# Fitting a nanobody to a greasy helical surface

A surface rich in leucine and methionine poses an awkward chemical problem. It offers plenty of hydrophobic area to bury, but its side chains are pliable, and there are few polar groups to hold a partner in one orientation. The site here, on a Nif11 domain-containing protein from Nostocales, is such a surface, built mostly from helices.

Target sequence: MNESLNAAQSELQVMEFLAAALQDKVLLDQLMEAMGAKDNAAIITMAVEHGYNFSQESLHQGLTKIFHLMTPIMQEQNLAVSEE

Starting nanobody: QVQLQESGGGLVQAGGSLRLSCAASGNISQYFAMGWYRQAPGKEREFVAGIFFFGEINYADSVKGRFTISRDNAKNTVYLQMNSLKPEDTAVYYCAVLELRLLRGVELYGYWGQGTQVTVSS

In silico complex, binder last:
Amino acid sequence: MNESLNAAQSELQVMEFLAAALQDKVLLDQLMEAMGAKDNAAIITMAVEHGYNFSQESLHQGLTKIFHLMTPIMQEQNLAVSEE
Amino acid sequence: QVQLQESGGGLVQAGGSLRLSCAASGNISQYFAMGWYRQAPGKEREFVAGIFFFGEINYADSVKGRFTISRDNAKNTVYLQMNSLKPEDTAVYYCAVLELRLLRGVELYGYWGQGTQVTVSS
Repeated sequence: MNESLNAAQSELQVMEFLAAALQDKVLLDQLMEAMGAKDNAAIITMAVEHGYNFSQESLHQGLTKIFHLMTPIMQEQNLAVSEE
Repeated sequence: QVQLQESGGGLVQAGGSLRLSCAASGNISQYFAMGWYRQAPGKEREFVAGIFFFGEINYADSVKGRFTISRDNAKNTVYLQMNSLKPEDTAVYYCAVLELRLLRGVELYGYWGQGTQVTVSS
């Protein structure tokens, strides 16, 4: 079964969760601890508790995708854009 | 509303070293990533080095092994240690910050510093 549509939704959920965590100091501290420990199950559990649903594979791919978006945005001298 | 202040640029002989600093201030609590881009005369601005909030680091191939990025989270400051400088490294170096915010959806905001000149003479 191909999960490509669900994968795109899962990557968006990752980006939304990370954005929410960056705005929430308690969640951010917990997330950084779990990421430092490479505890993907804890990360996913935190995400579910906050209304976000994604796989471990999508977590990694979502982080990589935000990095790939960084260079085009910075090269355009930042015309701030919403990400879908 | 985010202010970026670069320092540490200057003139140096080939083979020399410089250390750039960029302090971020203003109404921002945590950055997704901070880093450096550079622009030589007549060329496009290019990525040099970046560091994610969780500590992962990326370098452009042209500087790998010679440049080291580091960060002080308490000060929202990123540093670029530039060693073994070559004339080809001559450029204006721009501090860059990527903010990730959740409003009605995910929004990415990039911020640039004013730039600091690095000149490497042969």

All structures and outcomes below are computed predictions, not laboratory measurements. Numbering runs sequentially along each chain rather than following an antibody scheme. Mutations are always in the binder, and each candidate is built from and compared with the best design so far, which only a superior candidate replaces.

## F32->Y + V106->P + Y111->E

F32 in CDR1 rests against target L22, L63 and I66. In CDR3, V106 meets target M15 and E16, while Y111 grazes M74 and N78. Predicted binding is sharply reduced. No reliable pose emerges, and the three effects cannot be separated.

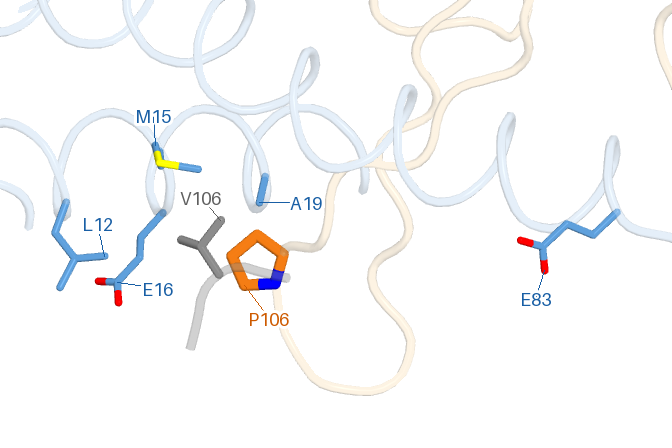
V106->P near target L12, M15 and E16, with the old side chain gray, the new one orange and target residues blue. These views use one predicted model apiece and draw its polar contacts as dashes; the text follows the consensus of the predictions, so the two can differ.

## V106->P

Now only the valine against target M15 and E16 changes. The candidate scores far below the starting design, with no dependable pose. Proline restricts the backbone and removes its amide hydrogen, which this version of the loop may tolerate poorly.

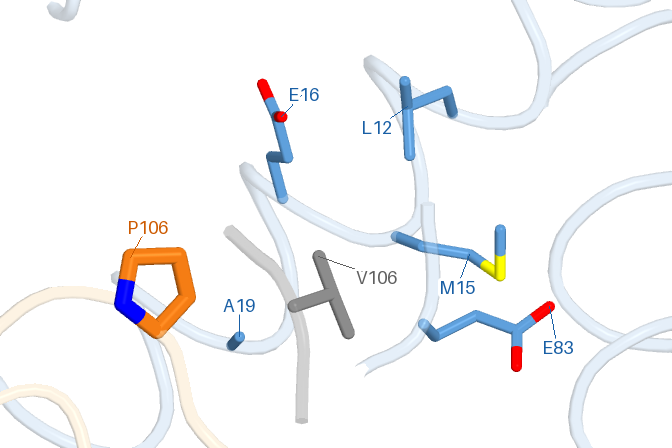
V106->P laid onto the earlier design's pose, beside target L12, M15 and E16.

## N58->D

N58 in CDR2 lies against target F67. Predicted affinity falls, and the binder's placement becomes uncertain. Aspartate has nearly the same shape, so the likely cost is a negative charge beside a nonpolar ring.

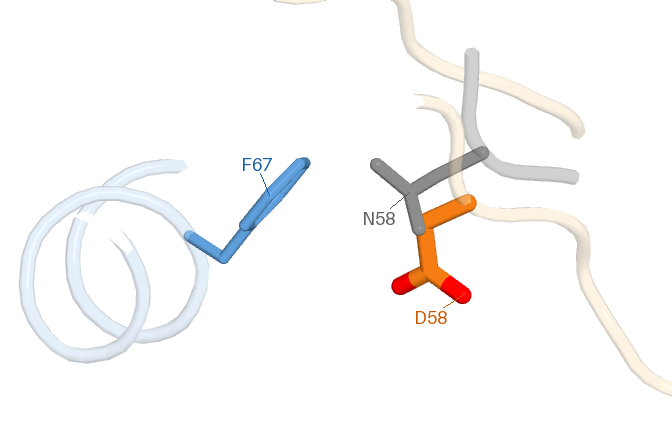
N58->D beside target F67.

## R101->K

R101 in CDR3 only brushes target A19 and Q23. Predicted binding is improved, and K101 is carried forward. Lysine keeps the positive charge and the same faint contacts, which leave the gain unexplained.

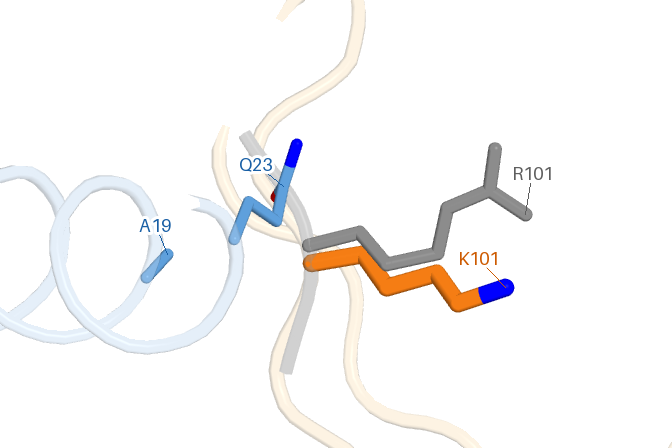
R101->K near target A19 and Q23.

## V106->P, alongside K101

In the updated design, V106 touches target M15 and E16 and shares a backbone hydrogen bond with target V81. The candidate is inferior by the score. Proline adds target L12 but loses that bond. The pose shifts and binder Y37 loses its hydrogen bonds to target T71, so part of the cost may arise far from the mutation.

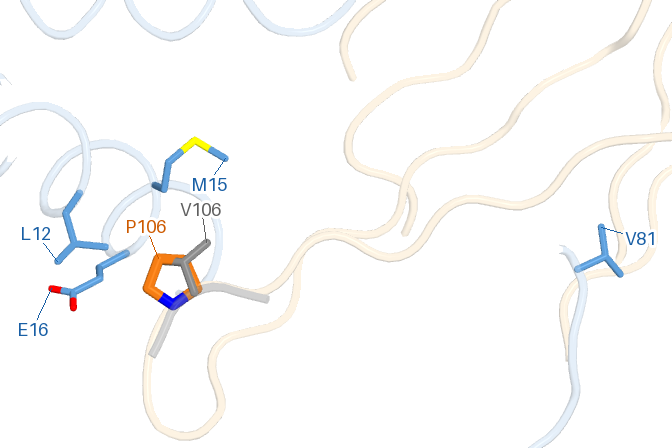
V106->P with target L12, M15, E16 and V81.

## F54->T + R104->K + Y111->D

F54 in CDR2 contacts target M35 and L63, R104 has no steady partner, and Y111 skims target M74. Together these mutations reduce predicted binding. Threonine keeps M35 but loses L63, and binder W112 loses its hydrogen bond to the target M74 backbone. The missing ring at 54 is a plausible cause, though it is not isolated.

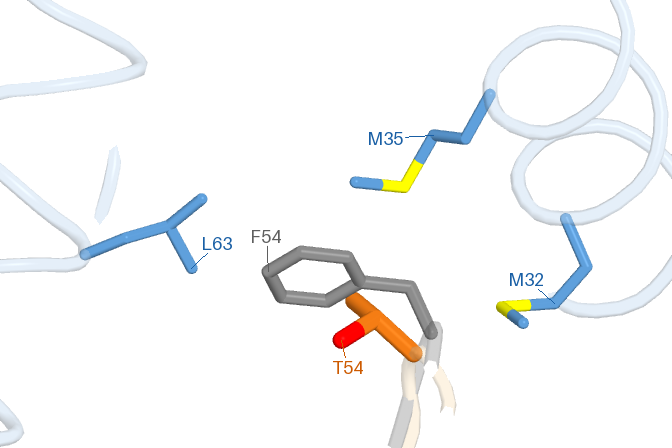
F54->T near target M32, M35 and L63.

## F53->V

F53 nestles among target L22, L28, L31, M32 and M35. This candidate scores below the best design so far. Valine reaches only M32. Neighboring binder F54 picks up target L18, L31 and M32, apparently too little compensation in this setting.

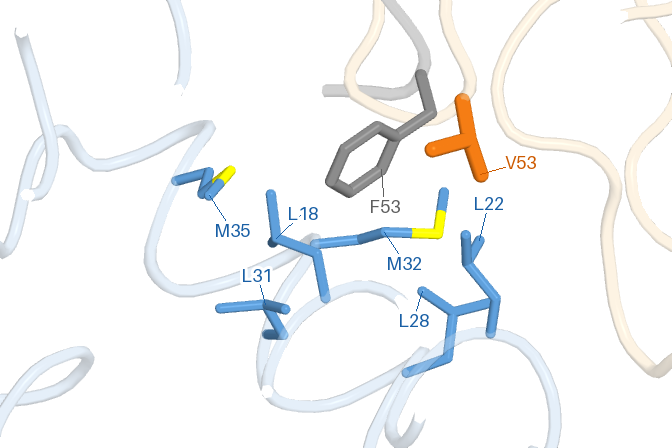
F53->V among target L22, L28, L31, M32 and M35.

## G110->S

G110 in CDR3 sits just within reach of target I73, M74 and Q77. Predicted affinity falls. Serine makes only glancing contacts, the binder shifts, and its Y37 loses a hydrogen bond to target T71. The loop may depend on glycine's small size or backbone freedom.

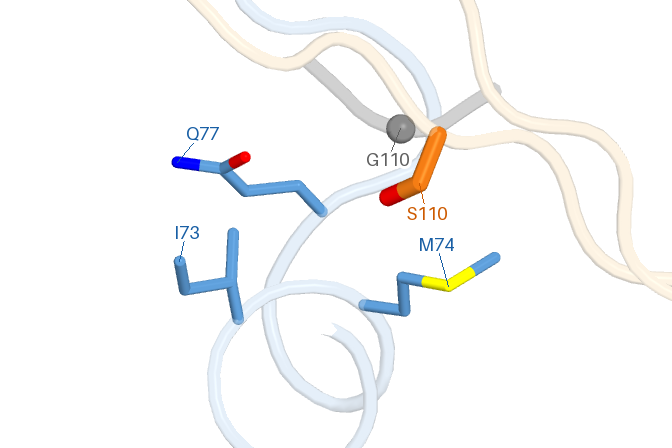
G110->S near target I73, M74 and Q77.

## V106->I

This mutation adds one carbon to the valine that touches target M15 and E16 and bonds to the V81 backbone. By the score, the result is inferior. Isoleucine keeps the packing but lacks the hydrogen bond, perhaps because its bulk nudges the backbones apart here.

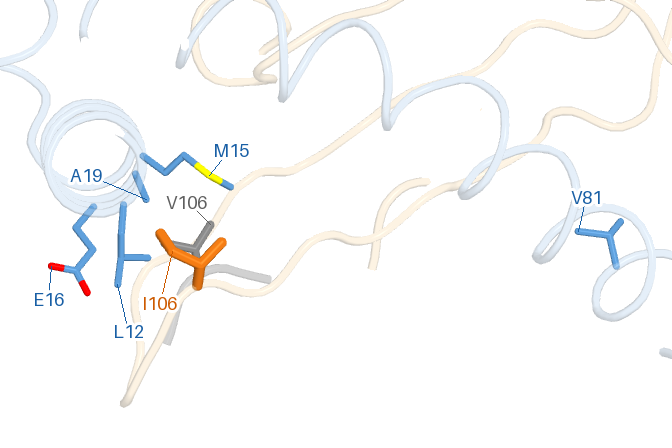
V106->I with target M15, E16 and V81.

## Y109->W

Y109 in CDR3 leans on target N78. Predicted binding is reduced. Tryptophan merely grazes target Q77, and the hydrogen bonds from binder Y37 to target T71 disappear. The larger ring seems a poor fit for this polar edge.

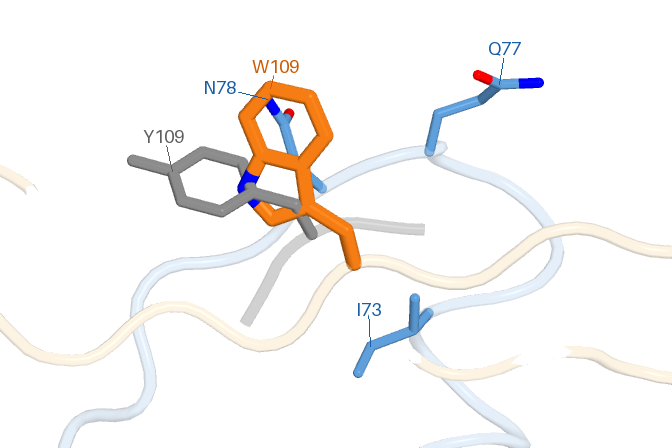
Y109->W near target I73, Q77 and N78.

## F53->M + F54->S + L102->D

The two phenylalanines cover the target's leucine and methionine patch, including L22, M35 and L63. L102 lies across target E16, A19 and A20, with its backbone bonded to Q23. Predicted affinity falls steeply, and no credible pose remains. Removing so much nonpolar surface from two loops at once is the probable cause.

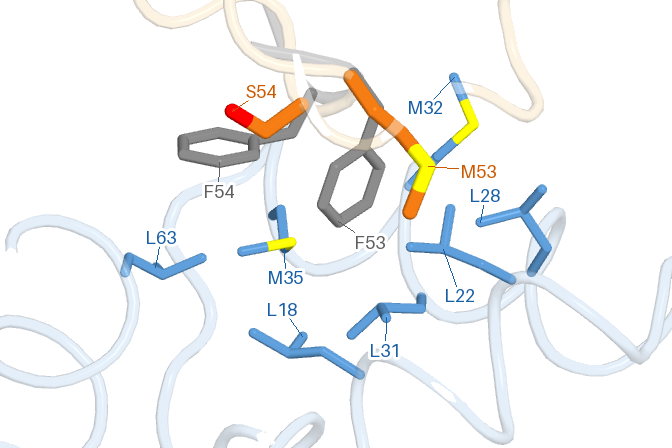
F53->M + F54->S laid onto the earlier design's pose, among target L22, M32, M35 and L63.

## F52->W + F54->A + G110->S

F52 meets target F67, F54 contacts target M35 and L63, and G110 skims target I73, M74 and Q77. The candidate scores far below the best design so far and cannot be placed reliably. Serine was already unfavorable alone, and enlarging one ring while deleting another may compound the damage.

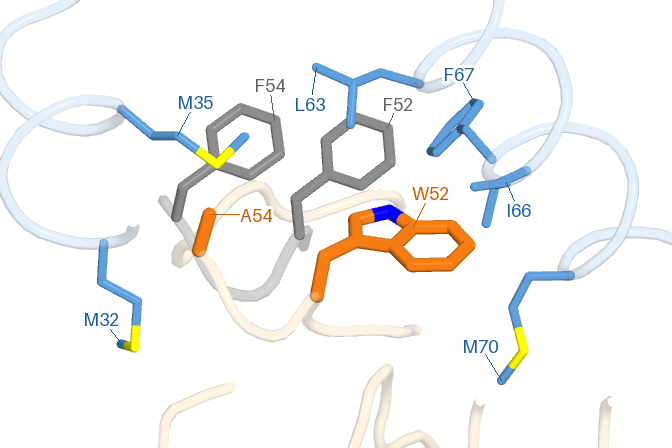
F52->W + F54->A near target M35, L63, I66 and F67.

## A33->I + F53->V + V106->P

A33 in CDR1 touches target M70, F53 fills the patch around target L28 and M32, and V106 holds target M15, E16 and V81. Predicted affinity rises, and all three mutations are carried forward.

I33 spans target F67 and M70, V53 retains only light contact, and P106 adds target L12 while giving up the V81 bond. Binder S29 also engages target L22. Two of these mutations were unfavorable alone, so their effects evidently depend on context. The extra packing from I33 may help, but no candidate tests it separately.

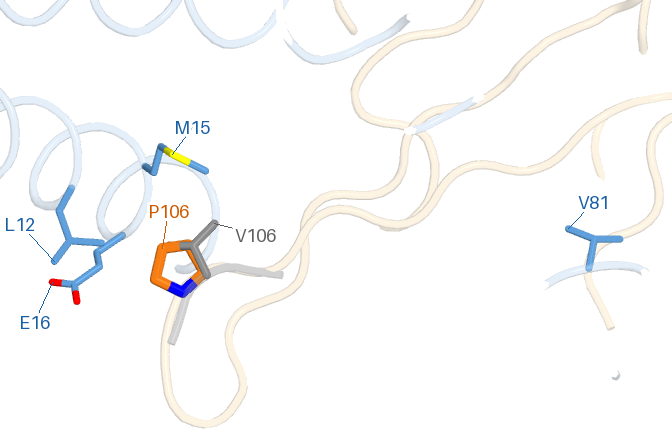
V106->P beside target L12, M15, E16 and V81.

## G110->D

G110 now lightly touches target I73, M74, Q77 and V81. The candidate is far inferior by the score. Aspartate only brushes target Q77 and N78, while the pose shifts and binder I33 loses target F67. As with serine, adding a side chain probably disturbs how the loop sits.

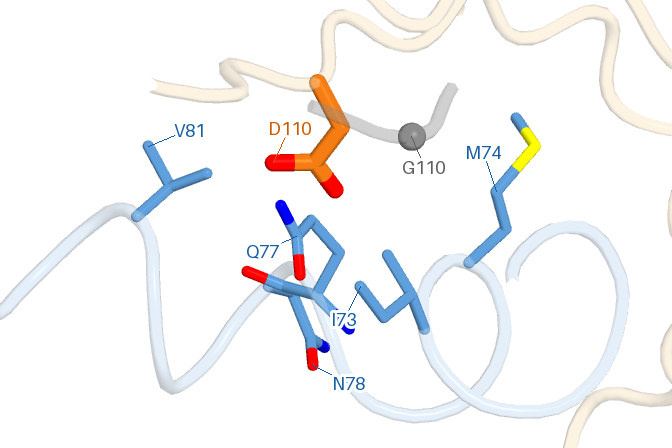
G110->D near target I73, M74, Q77 and N78.

## L108->V

L108 in CDR3 bridges target M15 and I73. Predicted binding is reduced. Valine retains only I73, suggesting that it is too short to reach both helices.

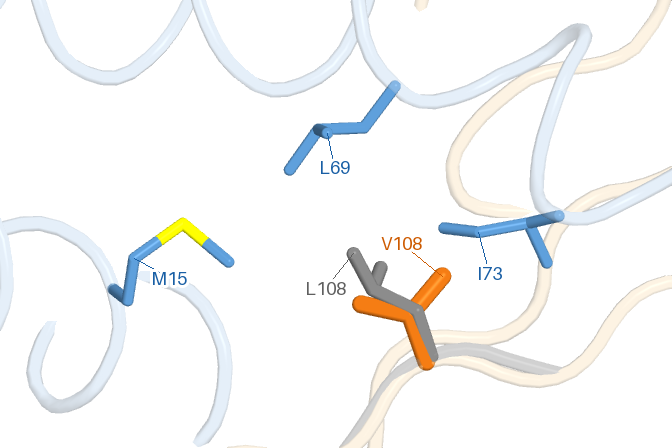
L108->V with target M15, L69 and I73.

## F32->I

F32 at this point contacts target L18, L22 and I66. The candidate scores above the best design so far, and I32 is kept. Isoleucine holds L22 and I66, and binder I33 gains target I66, although binder S29 loses target L22. A smaller hydrophobic side chain may let CDR1 settle more comfortably.

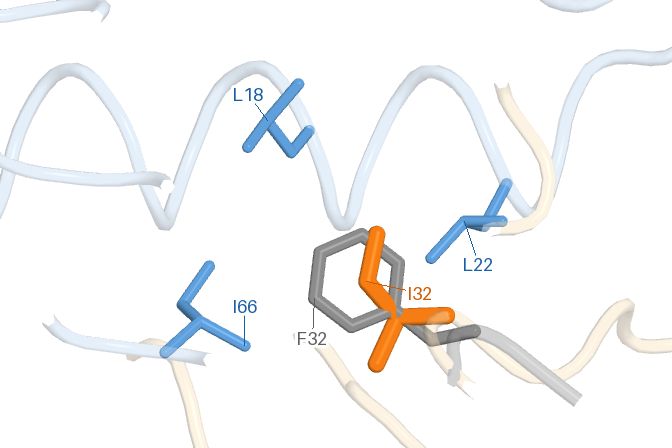
F32->I among target L18, L22 and I66.

## P106->I

P106 sits against target L12, M15 and E16. Predicted binding is essentially unchanged, so proline stays. Isoleucine loses L12 but restores the backbone bond to target V81, and binder L108 gains one to target L79. The gains and losses may roughly cancel.

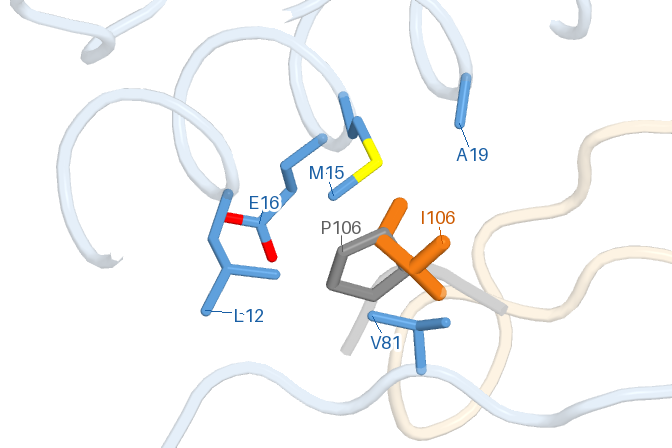
P106->I with target L12, M15, E16 and V81.

## G110->D, alongside I32

G110 still skims target I73, M74 and Q77. Predicted affinity falls. Aspartate finds no steady partner, and the shifted pose separates binder I33 from target F67 and binder Y37 from target T71. This again suggests a structural role for glycine.

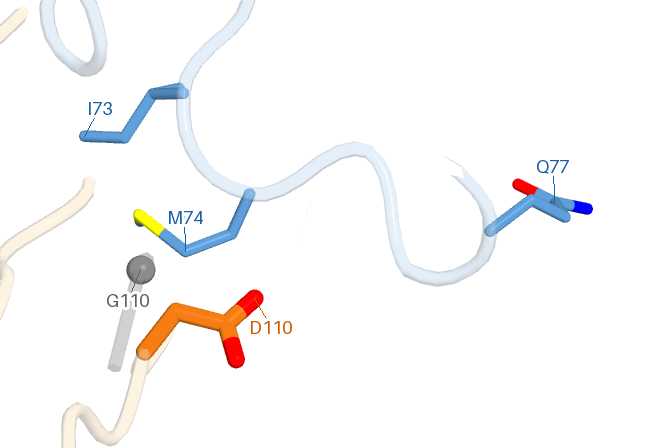
G110->D near target I73, M74 and Q77.

## F52->L + F54->Y + P106->F

F52 now contacts target L63, I66 and F67, F54 is surrounded by target L18, L28, L31, M32, M35 and L63, and P106 meets target L12, M15 and E16. The combination is inferior by the score.

L52 keeps the same partners. Y54 hydrogen-bonds to the target L18 backbone but loses L63, and F106 trades target E16 for V81, including a backbone bond. Binder F47 also loses target F67. The new bonds may not repay the lost packing, though no single mutation can be blamed.

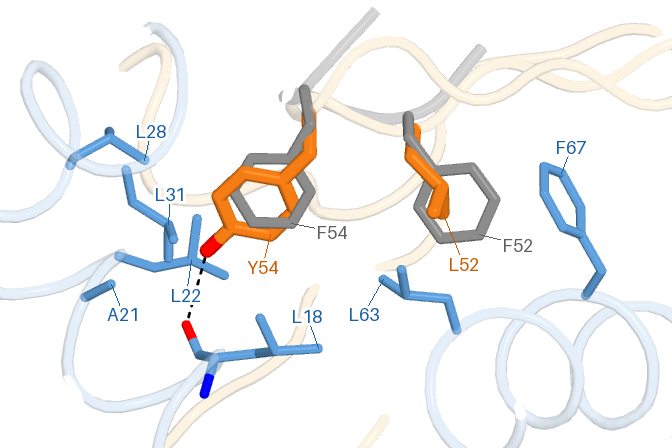
F54->Y + F52->L among target L18, L28, L31, L63 and F67.

## The resulting design

The overall best carries F32->I + A33->I + F53->V + R101->K + V106->P. It scores far above the start, and its interface is predicted with confidence.

Final sequence: QVQLQESGGGLVQAGGSLRLSCAASGNISQYIIMGWYRQAPGKEREFVAGIFVFGEINYADSVKGRFTISRDNAKNTVYLQMNSLKPEDTAVYYCAVLELKLLRGPELYGYWGQGTQVTVSS

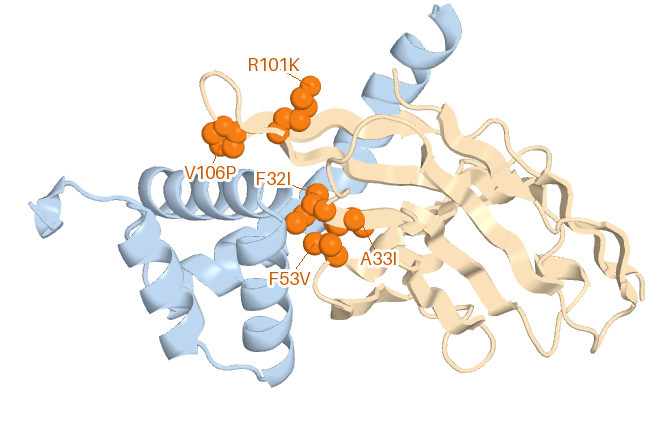
The whole final complex, with the target pale blue, the binder pale orange and side chains that differ from the start as orange spheres.

## What this target wants from a binder

The predictions favor broad hydrophobic coverage with well-matched side chain sizes. In CDR1, aliphatic I32 and I33 cover target L22, I66, F67 and M70. In CDR2, aromatic F52 lies on target L63, I66 and F67, while F54 fills the leucine and methionine patch. A small residue at binder position 53 is favored only in combination with other mutations.

CDR3 supplies leucines at 98, 100, 102 and 108, and the reach of L108 appears to matter. Position 106 takes proline or isoleucine about equally in the final design, though neither suits the earlier designs as a lone mutation. Framework Y37 and W112 pair aromatic packing with hydrogen bonds, the former to target T71 and the latter to target M74 and N78.

The predictions disfavor aspartate at binder position 58, tryptophan at 109, and serine or aspartate in place of G110. Every candidate that replaces F54 also scores lower, though always with other mutations present. Extra hydrogen bonds do not reliably raise predicted affinity on this surface, so the models favor preserving the nonpolar fit and the loop shapes that support it.